Biochemist: The target is a pentatricopeptide repeat-containing protein from Coptis chinensis, possibly just one domain of it: MPKKSVVSWNTMISGLAYNGQGKLGLEMFERMSVDLNDATFVGALACCAHTGMVPKGLELLFFMTEKYKIKPRLEHYGCMVDLLGRTGCVKEALELIKGMPMMPNAAIYGVQFAFACRKYMDI

The starting minibinder is: PPSAREKVIELISRDPALEVLQRAMEKYRDELSREDAFEIARAYLKLSDNPSEGLRAVRFYREFVRRQ

Predicted complex (target, then binder):
């Protein structure tokens, strides 16, 4: 029986994230027996975002950067900002954006702006 | 006898507060390898329910290993 490629694993994990099966997507990630890459972590972080699993998302980001030495791209930061934002961790999302080594994209700027507008309206 | 890594992980498992992590890692600094520090920080992130402390734990880990 042929072993699944990293492309096949990444496709399954991302598909599960966007079809509301993020928990199963994370289980598939844990079972991978092939080398991970940056696209693998985009899928896994998307699963965290869709399930609201903040500790898991932080662990995965740490694992990616410190074990695999993969520098996060805008897609990884976008998933983490989405996770933190939808779970009410606004301060943590803003801290993450401040620490980004590259310019935020429009989606991340939109989240940052929405947080600022919400704070203003809650006065 | 348990290793320094195992002692620190036991302490943070009982009380996953950032202050506990910091004190335990500094106490055993001379006995902890870079790999020990990584596994301890990873264990802390699994245990902590406080995202602010999780982010601060990552910053603490990076400073800890830089000083090795």
């Amino acid at each position: 029986m042929p072993k699944k490629s990293v492309v096949s694993w990444n496709t399954m994990i991302s598909g599960l994230a966007y079809n509301g099966q993020g928990k199963l997507g994370l289980e598939m990630f844990e079972r991978m027996s092939v080398d991970l890459n940056d696209a693998t972590f985009v899928g896994a972080l998307a699963c965290c975002a869709h399930t609201g699993m903040v500790p898991k998302g932080l662990e995965l980001l740490f694992f990616m950067t410190e074990k695999y030495k993969i520098k996060p791209r805008l897609e990884h930061y976008g998933c983490m900002v989405d996770l933190l934002g939808r779970t009410g961790c606004v301060k943590e999302a803003l801290e993450l954006i401040k620490g980004m080594p590259m310019m935020p994209n429009a989606a991340i700027y939109g989240v940052q702006f929405a947080f600022a507008c919400r704070k203003y309206m809650d006065i | 006898p348990p290793s320094a890594r195992e002692k620190v992980i036991e302490l943070i498992s009982r009380d996953p507060a950032l202050e506990v992590l910091q004190r335990a890692m500094e106490k055993y600094r001379d006995e902890l390898s870079r790999e020990d520090a990584f596994e301890i920080a990873r264990a802390y992130l699994k245990l902590s329910d406080n995202p602010s402390e999780g982010l601060r734990a990552v910053r603490f880990y990076r400073e800890f290993v830089r000083r090795q």

Structural biologist: Every structure and outcome here comes from computation, not measurement.

Biochemist: Is the binder mutation P51I bad news for binding?

Structural biologist: Yes, very bad news in the prediction. The parent's Pro51, in helix 4, nestles against the target's Val54, Cys89 and Glu92, but the mutant has no reliable docking. Perhaps, in this setting, a branched side chain fits less easily than proline's compact ring.

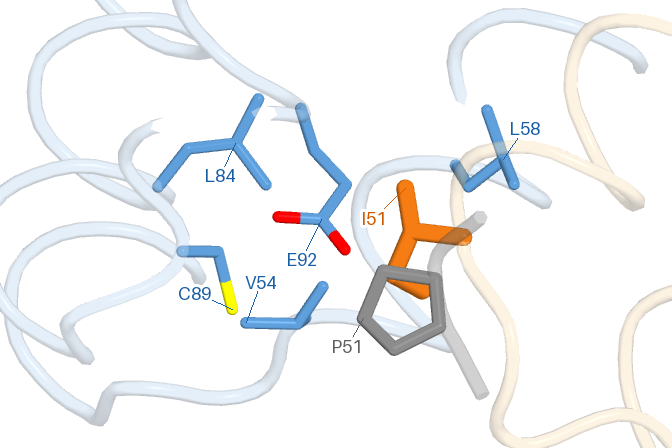
P51I near the target's Val54, Cys89 and Glu92, with the old side chain gray, the new one orange and target residues blue. The close-ups each come from a single predicted structure, whose polar contacts are dashed; only those that persist from model to model count as bonds in the text.

Biochemist: Is binding preserved in the S52K mutant?

Structural biologist: No, it's predicted to fall sharply. The binder's Ser52, also in helix 4, hydrogen-bonds to the target's Glu92. Lysine might seem a natural partner for glutamate, yet no convincing complex emerges. I suspect this spot needs a short hydrogen-bonding group.

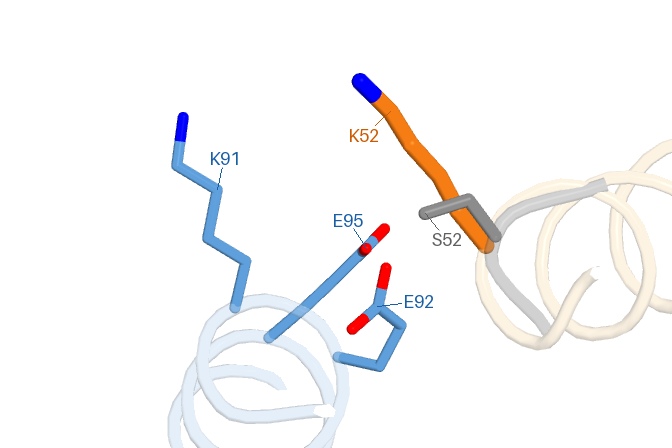
S52K beside the target's Lys91, Glu92 and Glu95.

Biochemist: Rate F38H, R42K and L55K together: helps, hurts or neutral?

Structural biologist: Hurts badly, by prediction. In helix 3, the binder's Phe38 lies against the target's Phe62, Phe63, Glu66 and Lys67, and its Arg42 forms a salt bridge with the target's Glu59. Its Leu55, in helix 4, touches the target's Leu58 and Glu92. The mutant's placement is uncertain. Making two hydrophobic residues polar could be costly, but I can't apportion the blame.

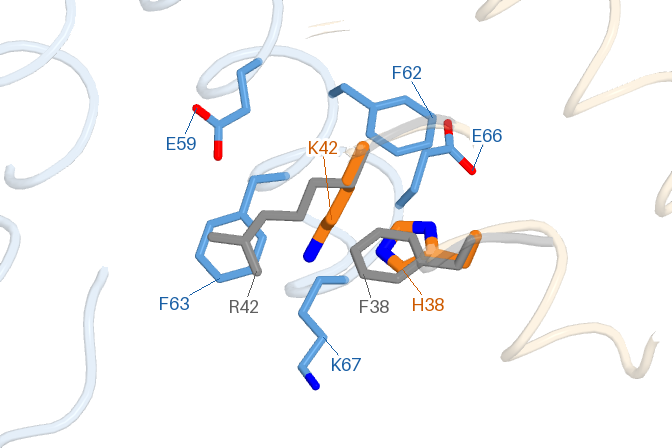
F38H and R42K, overlaid on the parent's pose, near the target's Glu59, Phe62 and Phe63.

Biochemist: Is F38P a gain or a loss?

Structural biologist: Seemingly a large loss, with no dependable modelled pose. Proline removes the aromatic ring that meets the target's Phe62 and Phe63, and it lacks the backbone hydrogen that helices normally use. Either could matter.

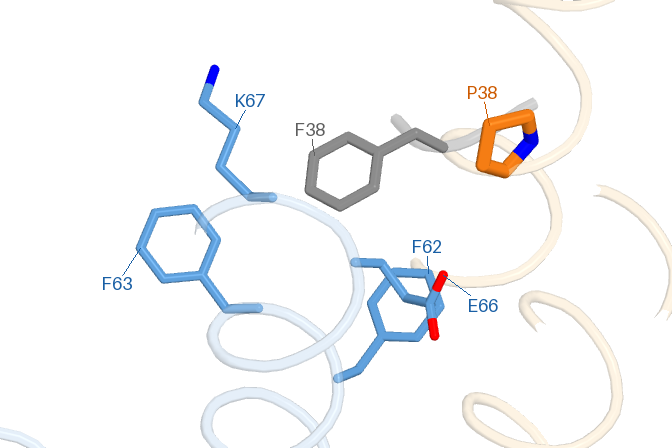
F38P facing the target's Phe62, Phe63, Glu66 and Lys67.

Biochemist: Does Y61H spell trouble for binding?

Structural biologist: Yes, the prediction is worse, though less drastically. The binder's Tyr61, in helix 4, rests on the target's Phe62 and Glu66, and with histidine the docking becomes doubtful. A more polar ring is probably a poorer neighbor for that phenylalanine.

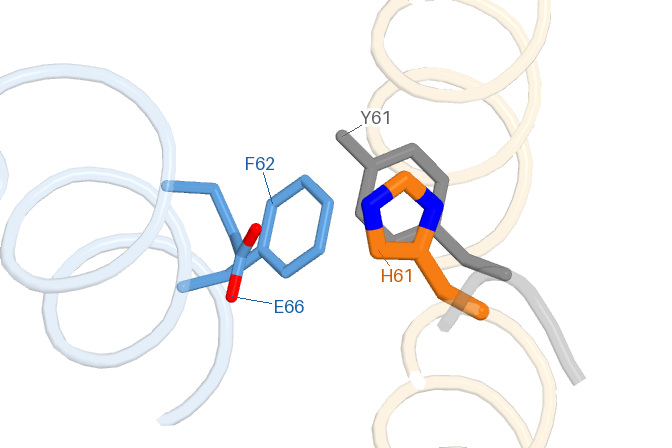
Y61H beside the target's Phe62 and Glu66.

Biochemist: Does binding survive R5A?

Structural biologist: It survives and improves in the prediction, so this becomes the parent. Position 5 is in the binder's helix 1, where neither arginine nor alanine has any lasting contact with the target. Alanine generally favors helices, but the contacts don't explain the gain.

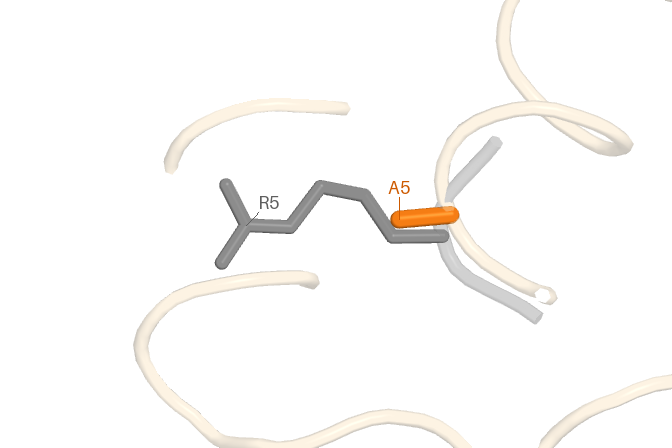
R5A, with no target residue close enough to be drawn.

Biochemist: Does R62Y help, hurt or do nothing?

Structural biologist: It's predicted to hurt greatly. The binder's Arg62, in helix 4, makes a salt bridge with the target's Glu66, while the mutant can't be placed with confidence. A rigid aromatic ring may suit this acidic spot less than a flexible polar chain.

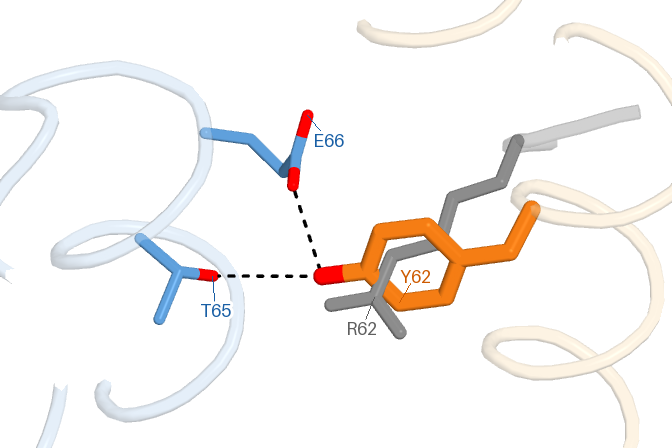
R62Y near the target's Thr65 and Glu66.

Biochemist: Gain or loss for R42V?

Structural biologist: A large computed loss. Valine still touches the target's Phe62 and Phe63, but loses arginine's packing and salt bridge with the target's Glu59. The binder's Leu45 also parts from that glutamate. I infer that position 42 needs to reach Glu59, and that meeting the aromatic rings is not enough.

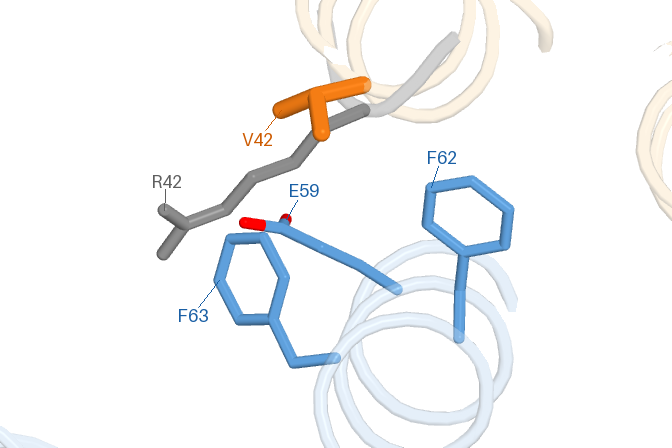
R42V with the target's Glu59, Phe62 and Phe63.

Biochemist: Are F38I, P51Y and R62K together bad news?

Structural biologist: Yes, the prediction is far worse, and the binder finds no clear position. It gives up its aromatic ring by the target's Phe62 and Phe63, puts a bulky one by the target's Val54, and shortens the positive side chain facing the target's Glu66. Their effects can't be separated.

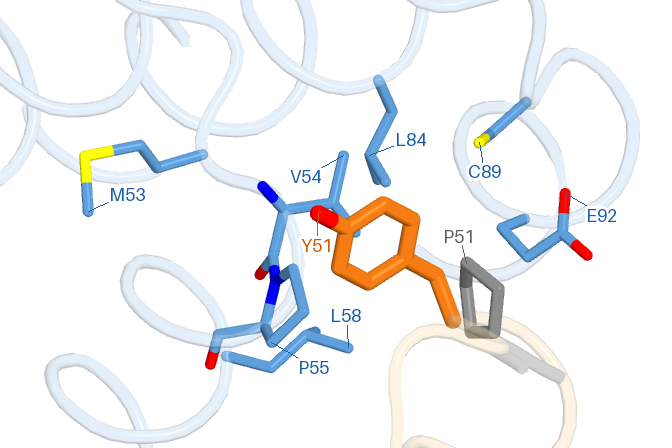
P51Y, overlaid on the parent's pose, near the target's Val54, Leu58, Cys89 and Glu92.

Biochemist: Is binding preserved with S52V?

Structural biologist: No, it's expected to drop steeply, and the docking is unreliable. Valine is fairly small but has no hydroxyl to offer the target's Glu92. Taken with the lysine result, this suggests that serine's short hydrogen bond matters.

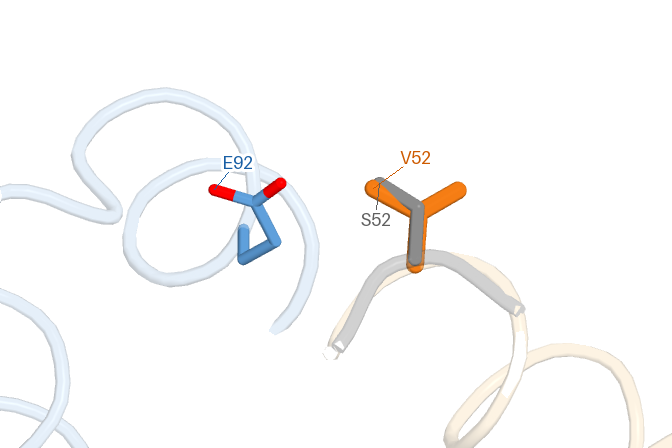
S52V next to the target's Glu92.

Biochemist: Rate L55M: helps, hurts or neutral?

Structural biologist: Helps, according to the prediction, and it joins R5A in the parent. Leucine touches the target's Leu58 and Glu92. Methionine keeps Glu92, lets go of Leu58 and reaches the target's Glu95 and Leu96, while the binder's Pro51 loses the target's Cys89. An unbranched, flexible hydrophobic chain may adapt better to this surface.

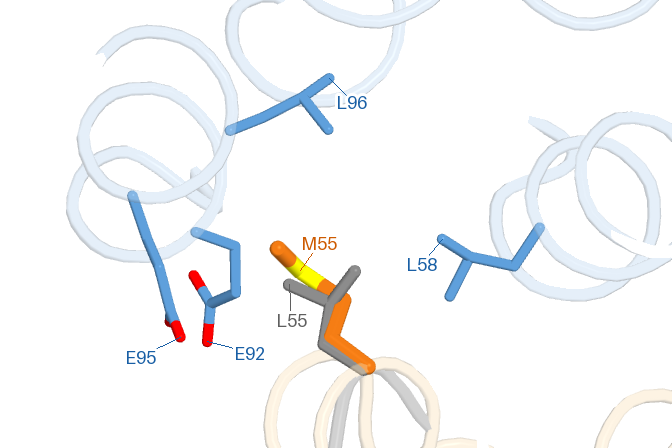
L55M among the target's Leu58, Glu92, Glu95 and Leu96.

Biochemist: Is the combination of R42K, Y61L and R62Q a gain or a loss?

Structural biologist: Seemingly a wash in the prediction, so the parent stays. The binder's Lys42 still touches the target's Glu59, but without the salt bridge or the aromatic contacts. Its Leu61 keeps the target's Phe62 and drops Glu66, while its Gln62 lies against both, with no salt bridge.

Elsewhere, the binder's Arg34 gains a hydrogen bond to the backbone of the target's Glu66, though it nears the like-charged Lys69, and Pro51 regains the target's Cys89. The binder's Leu45 and Lys46 lose the target's Phe62 and Glu59, respectively. Neither arginine's salt bridge appears indispensable here, although gains may be masking losses.

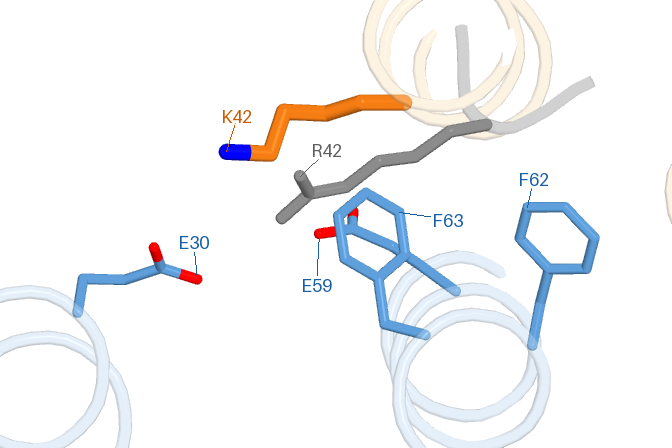
R42K near the target's Glu59, Phe62 and Phe63.

Biochemist: On the parent carrying Met55, is P51I bad news?

Structural biologist: Yes, again far worse in the prediction. This time there is a pose to read. Isoleucine keeps proline's contacts with the target's Val54 and Glu92 and adds its Pro55, while the binder's Met55 picks up the target's Leu58. Those added contacts don't explain the loss.

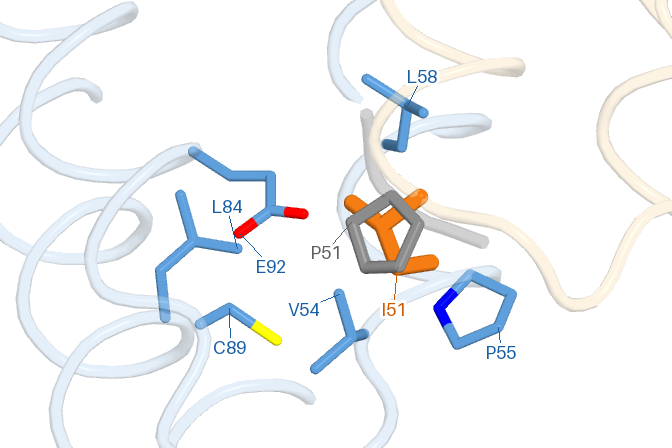
P51I with the target's Val54, Pro55, Leu58 and Glu92.

Biochemist: Does binding hold up with L45Y, K46R and P51W?

Structural biologist: No, predicted binding falls heavily, leaving no trustworthy pose. In helix 3, the binder's Leu45 fits against the target's Leu58, Glu59 and Phe62, and its Lys46 touches that same glutamate. Large rings at 45 and 51 might crowd the interface, but no mutation is tested alone here.

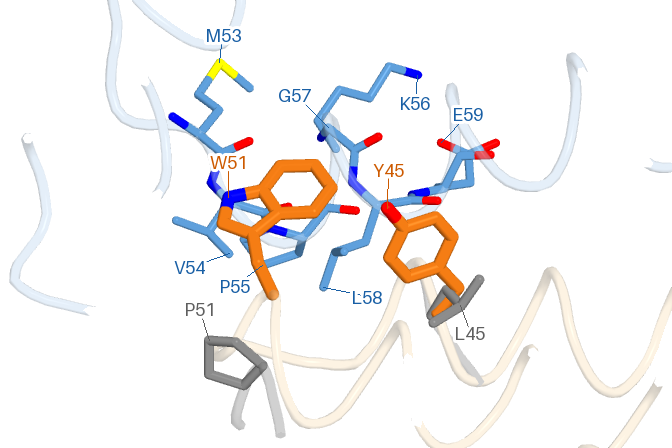
L45Y and P51W, overlaid on the parent's pose, near the target's Val54, Pro55, Leu58 and Glu59.

Biochemist: How would you rate F38M, L45I and M55A together?

Structural biologist: They hurt a great deal in the prediction, and the complex is poorly defined. All remain nonpolar, but position 38 loses its ring, 45 branches closer to the backbone, and 55 becomes too short to be likely to reach the target's Leu96. Shape probably matters as well as hydrophobicity, though I can't say which change dominates.

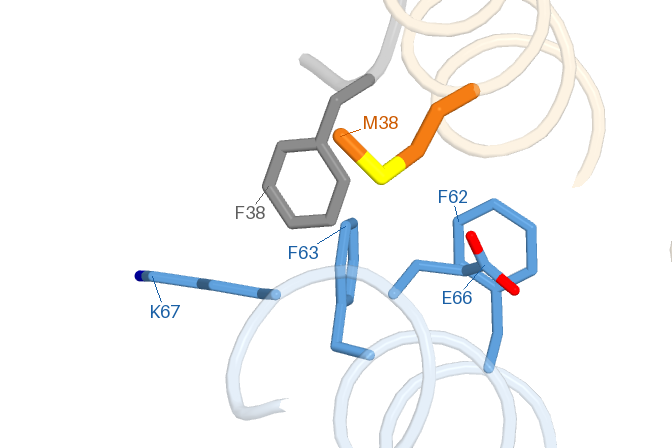
F38M facing the target's Phe62, Phe63, Glu66 and Lys67.

Biochemist: Gain or loss with R42K, L45K and S52W?

Structural biologist: Apparently a large loss, with no credible modelled docking. The binder's Lys45 would bring a charge toward the target's Leu58 and Phe62, and its Trp52 replaces the small hydroxyl partner of the target's Glu92. R42K is tolerated in another combination, so I suspect the other two, without proof.

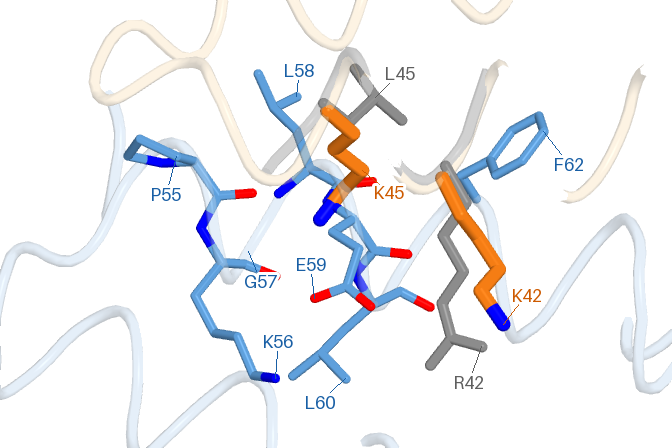
L45K and R42K, overlaid on the parent's pose, near the target's Leu58, Glu59 and Phe62.

Biochemist: Is it bad news to combine P51I, V58L and Y61V?

Structural biologist: No, it's good news in the prediction, and all three enter the parent. The binder's Ile51 touches the target's Val54 and Glu92, as proline does. At binder position 58, in helix 4, leucine keeps valine's contact with the target's Phe62 and adds the target's Leu58. The binder's Val61 retains Phe62 but gives up the target's Glu66.

In helix 3, the binder's Arg34 hydrogen-bonds to the backbone of that glutamate, again close to the target's positive Lys69, and its Glu35 gains a salt bridge with the target's Lys67. The binder's Ala41, Arg42 and Leu45 all leave the target's Phe62. Since P51I alone fares poorly, I infer that its effect depends on the rest of helix 4. The credit belongs to the combination.

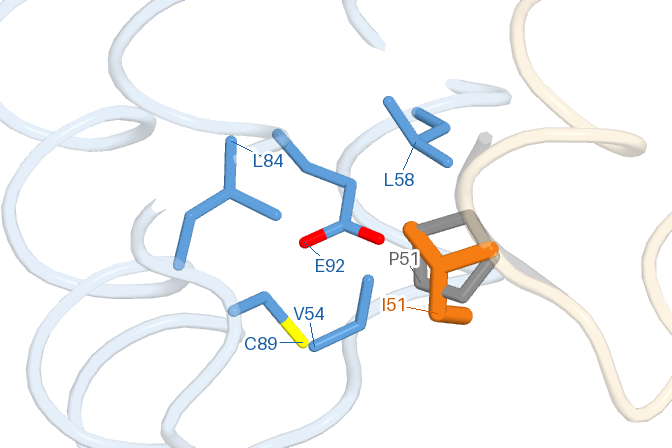
P51I near the target's Val54, Leu58, Cys89 and Glu92.

Biochemist: Is binding preserved in the E35D mutant?

Structural biologist: Yes, essentially preserved in the prediction, and the parent is unchanged. The shorter aspartate loses the salt bridge with the target's Lys67 and finds no other regular partner, so that bridge seems to contribute little.

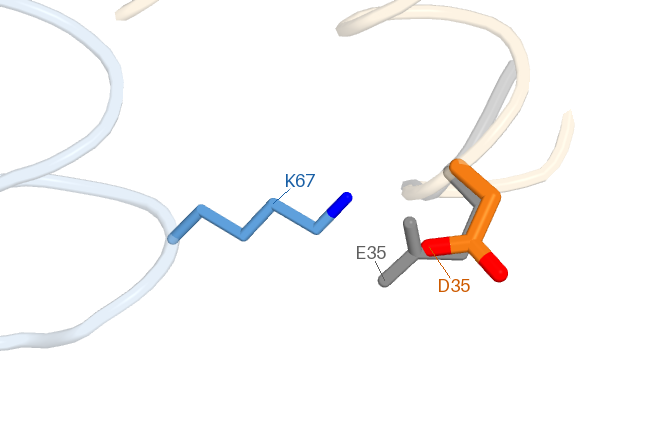
E35D near the target's Lys67.

Biochemist: And E35D with Y44F and Q68L: helps, hurts or neutral?

Structural biologist: Neutral, as computed, so none is kept. The bridge to the target's Lys67 disappears again. Binder positions 44, in helix 3, and 68, at the chain's end, have no persistent target contact before or after, which fits the lack of effect.

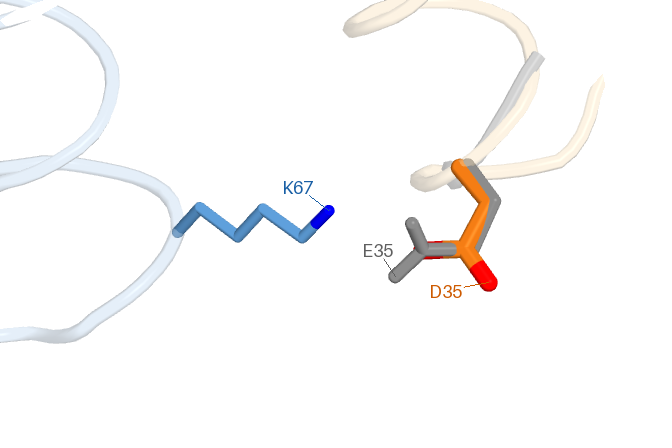
E35D, from the combined mutant, beside the target's Lys67.

Biochemist: Which design comes out best overall?

Structural biologist: The one carrying R5A, P51I, L55M, V58L and Y61V. It is predicted to be far better than the start, with a confidently modelled interface.

Its sequence is: PPSAAEKVIELISRDPALEVLQRAMEKYRDELSREDAFEIARAYLKLSDNISEGMRALRFVREFVRRQ

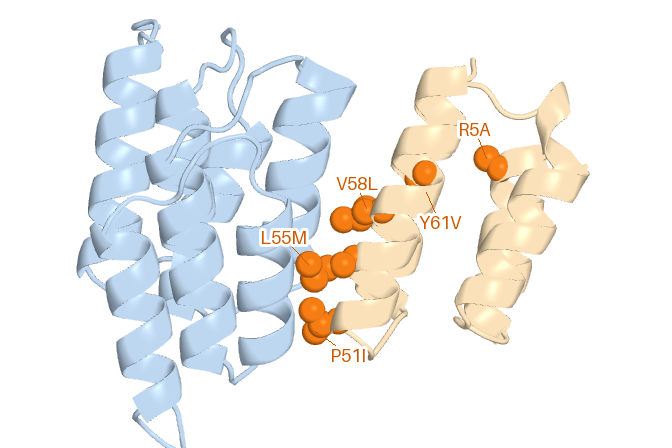
The final complex, with the target pale blue, the binder pale orange and side chains that differ from the start as orange spheres.

Biochemist: So what does this target want from a binder?

Structural biologist: The predictions favor hydrophobic packing from helices 3 and 4 around the target's Leu58, Phe62 and Phe63. On the binder, that means phenylalanine at 38, leucine at 45 and methionine at 55, which in the final model lies against the target's Leu58 and Glu92. Isoleucine at 51 is favored only in company with leucine at 58 and valine at 61.

Around that core, they favor polar partners for the target's glutamates: the binder's Ser52 for Glu92, a long positive side chain at 42 for Glu59, and a flexible polar one at 62 for Glu66. In the final model, the binder's Arg66 supplies the salt bridge to Glu66 and its Arg34 bonds to that residue's backbone, though neither is tested by mutation. The bridge from binder position 35 looks optional.

The predictions disfavor proline at 38, valine at 42, lysine or valine at 52, histidine at 61 and tyrosine at 62. Large rings at 45 or 51, and lysine at 45 or 55, also look unwise, though that evidence comes only from combined mutations.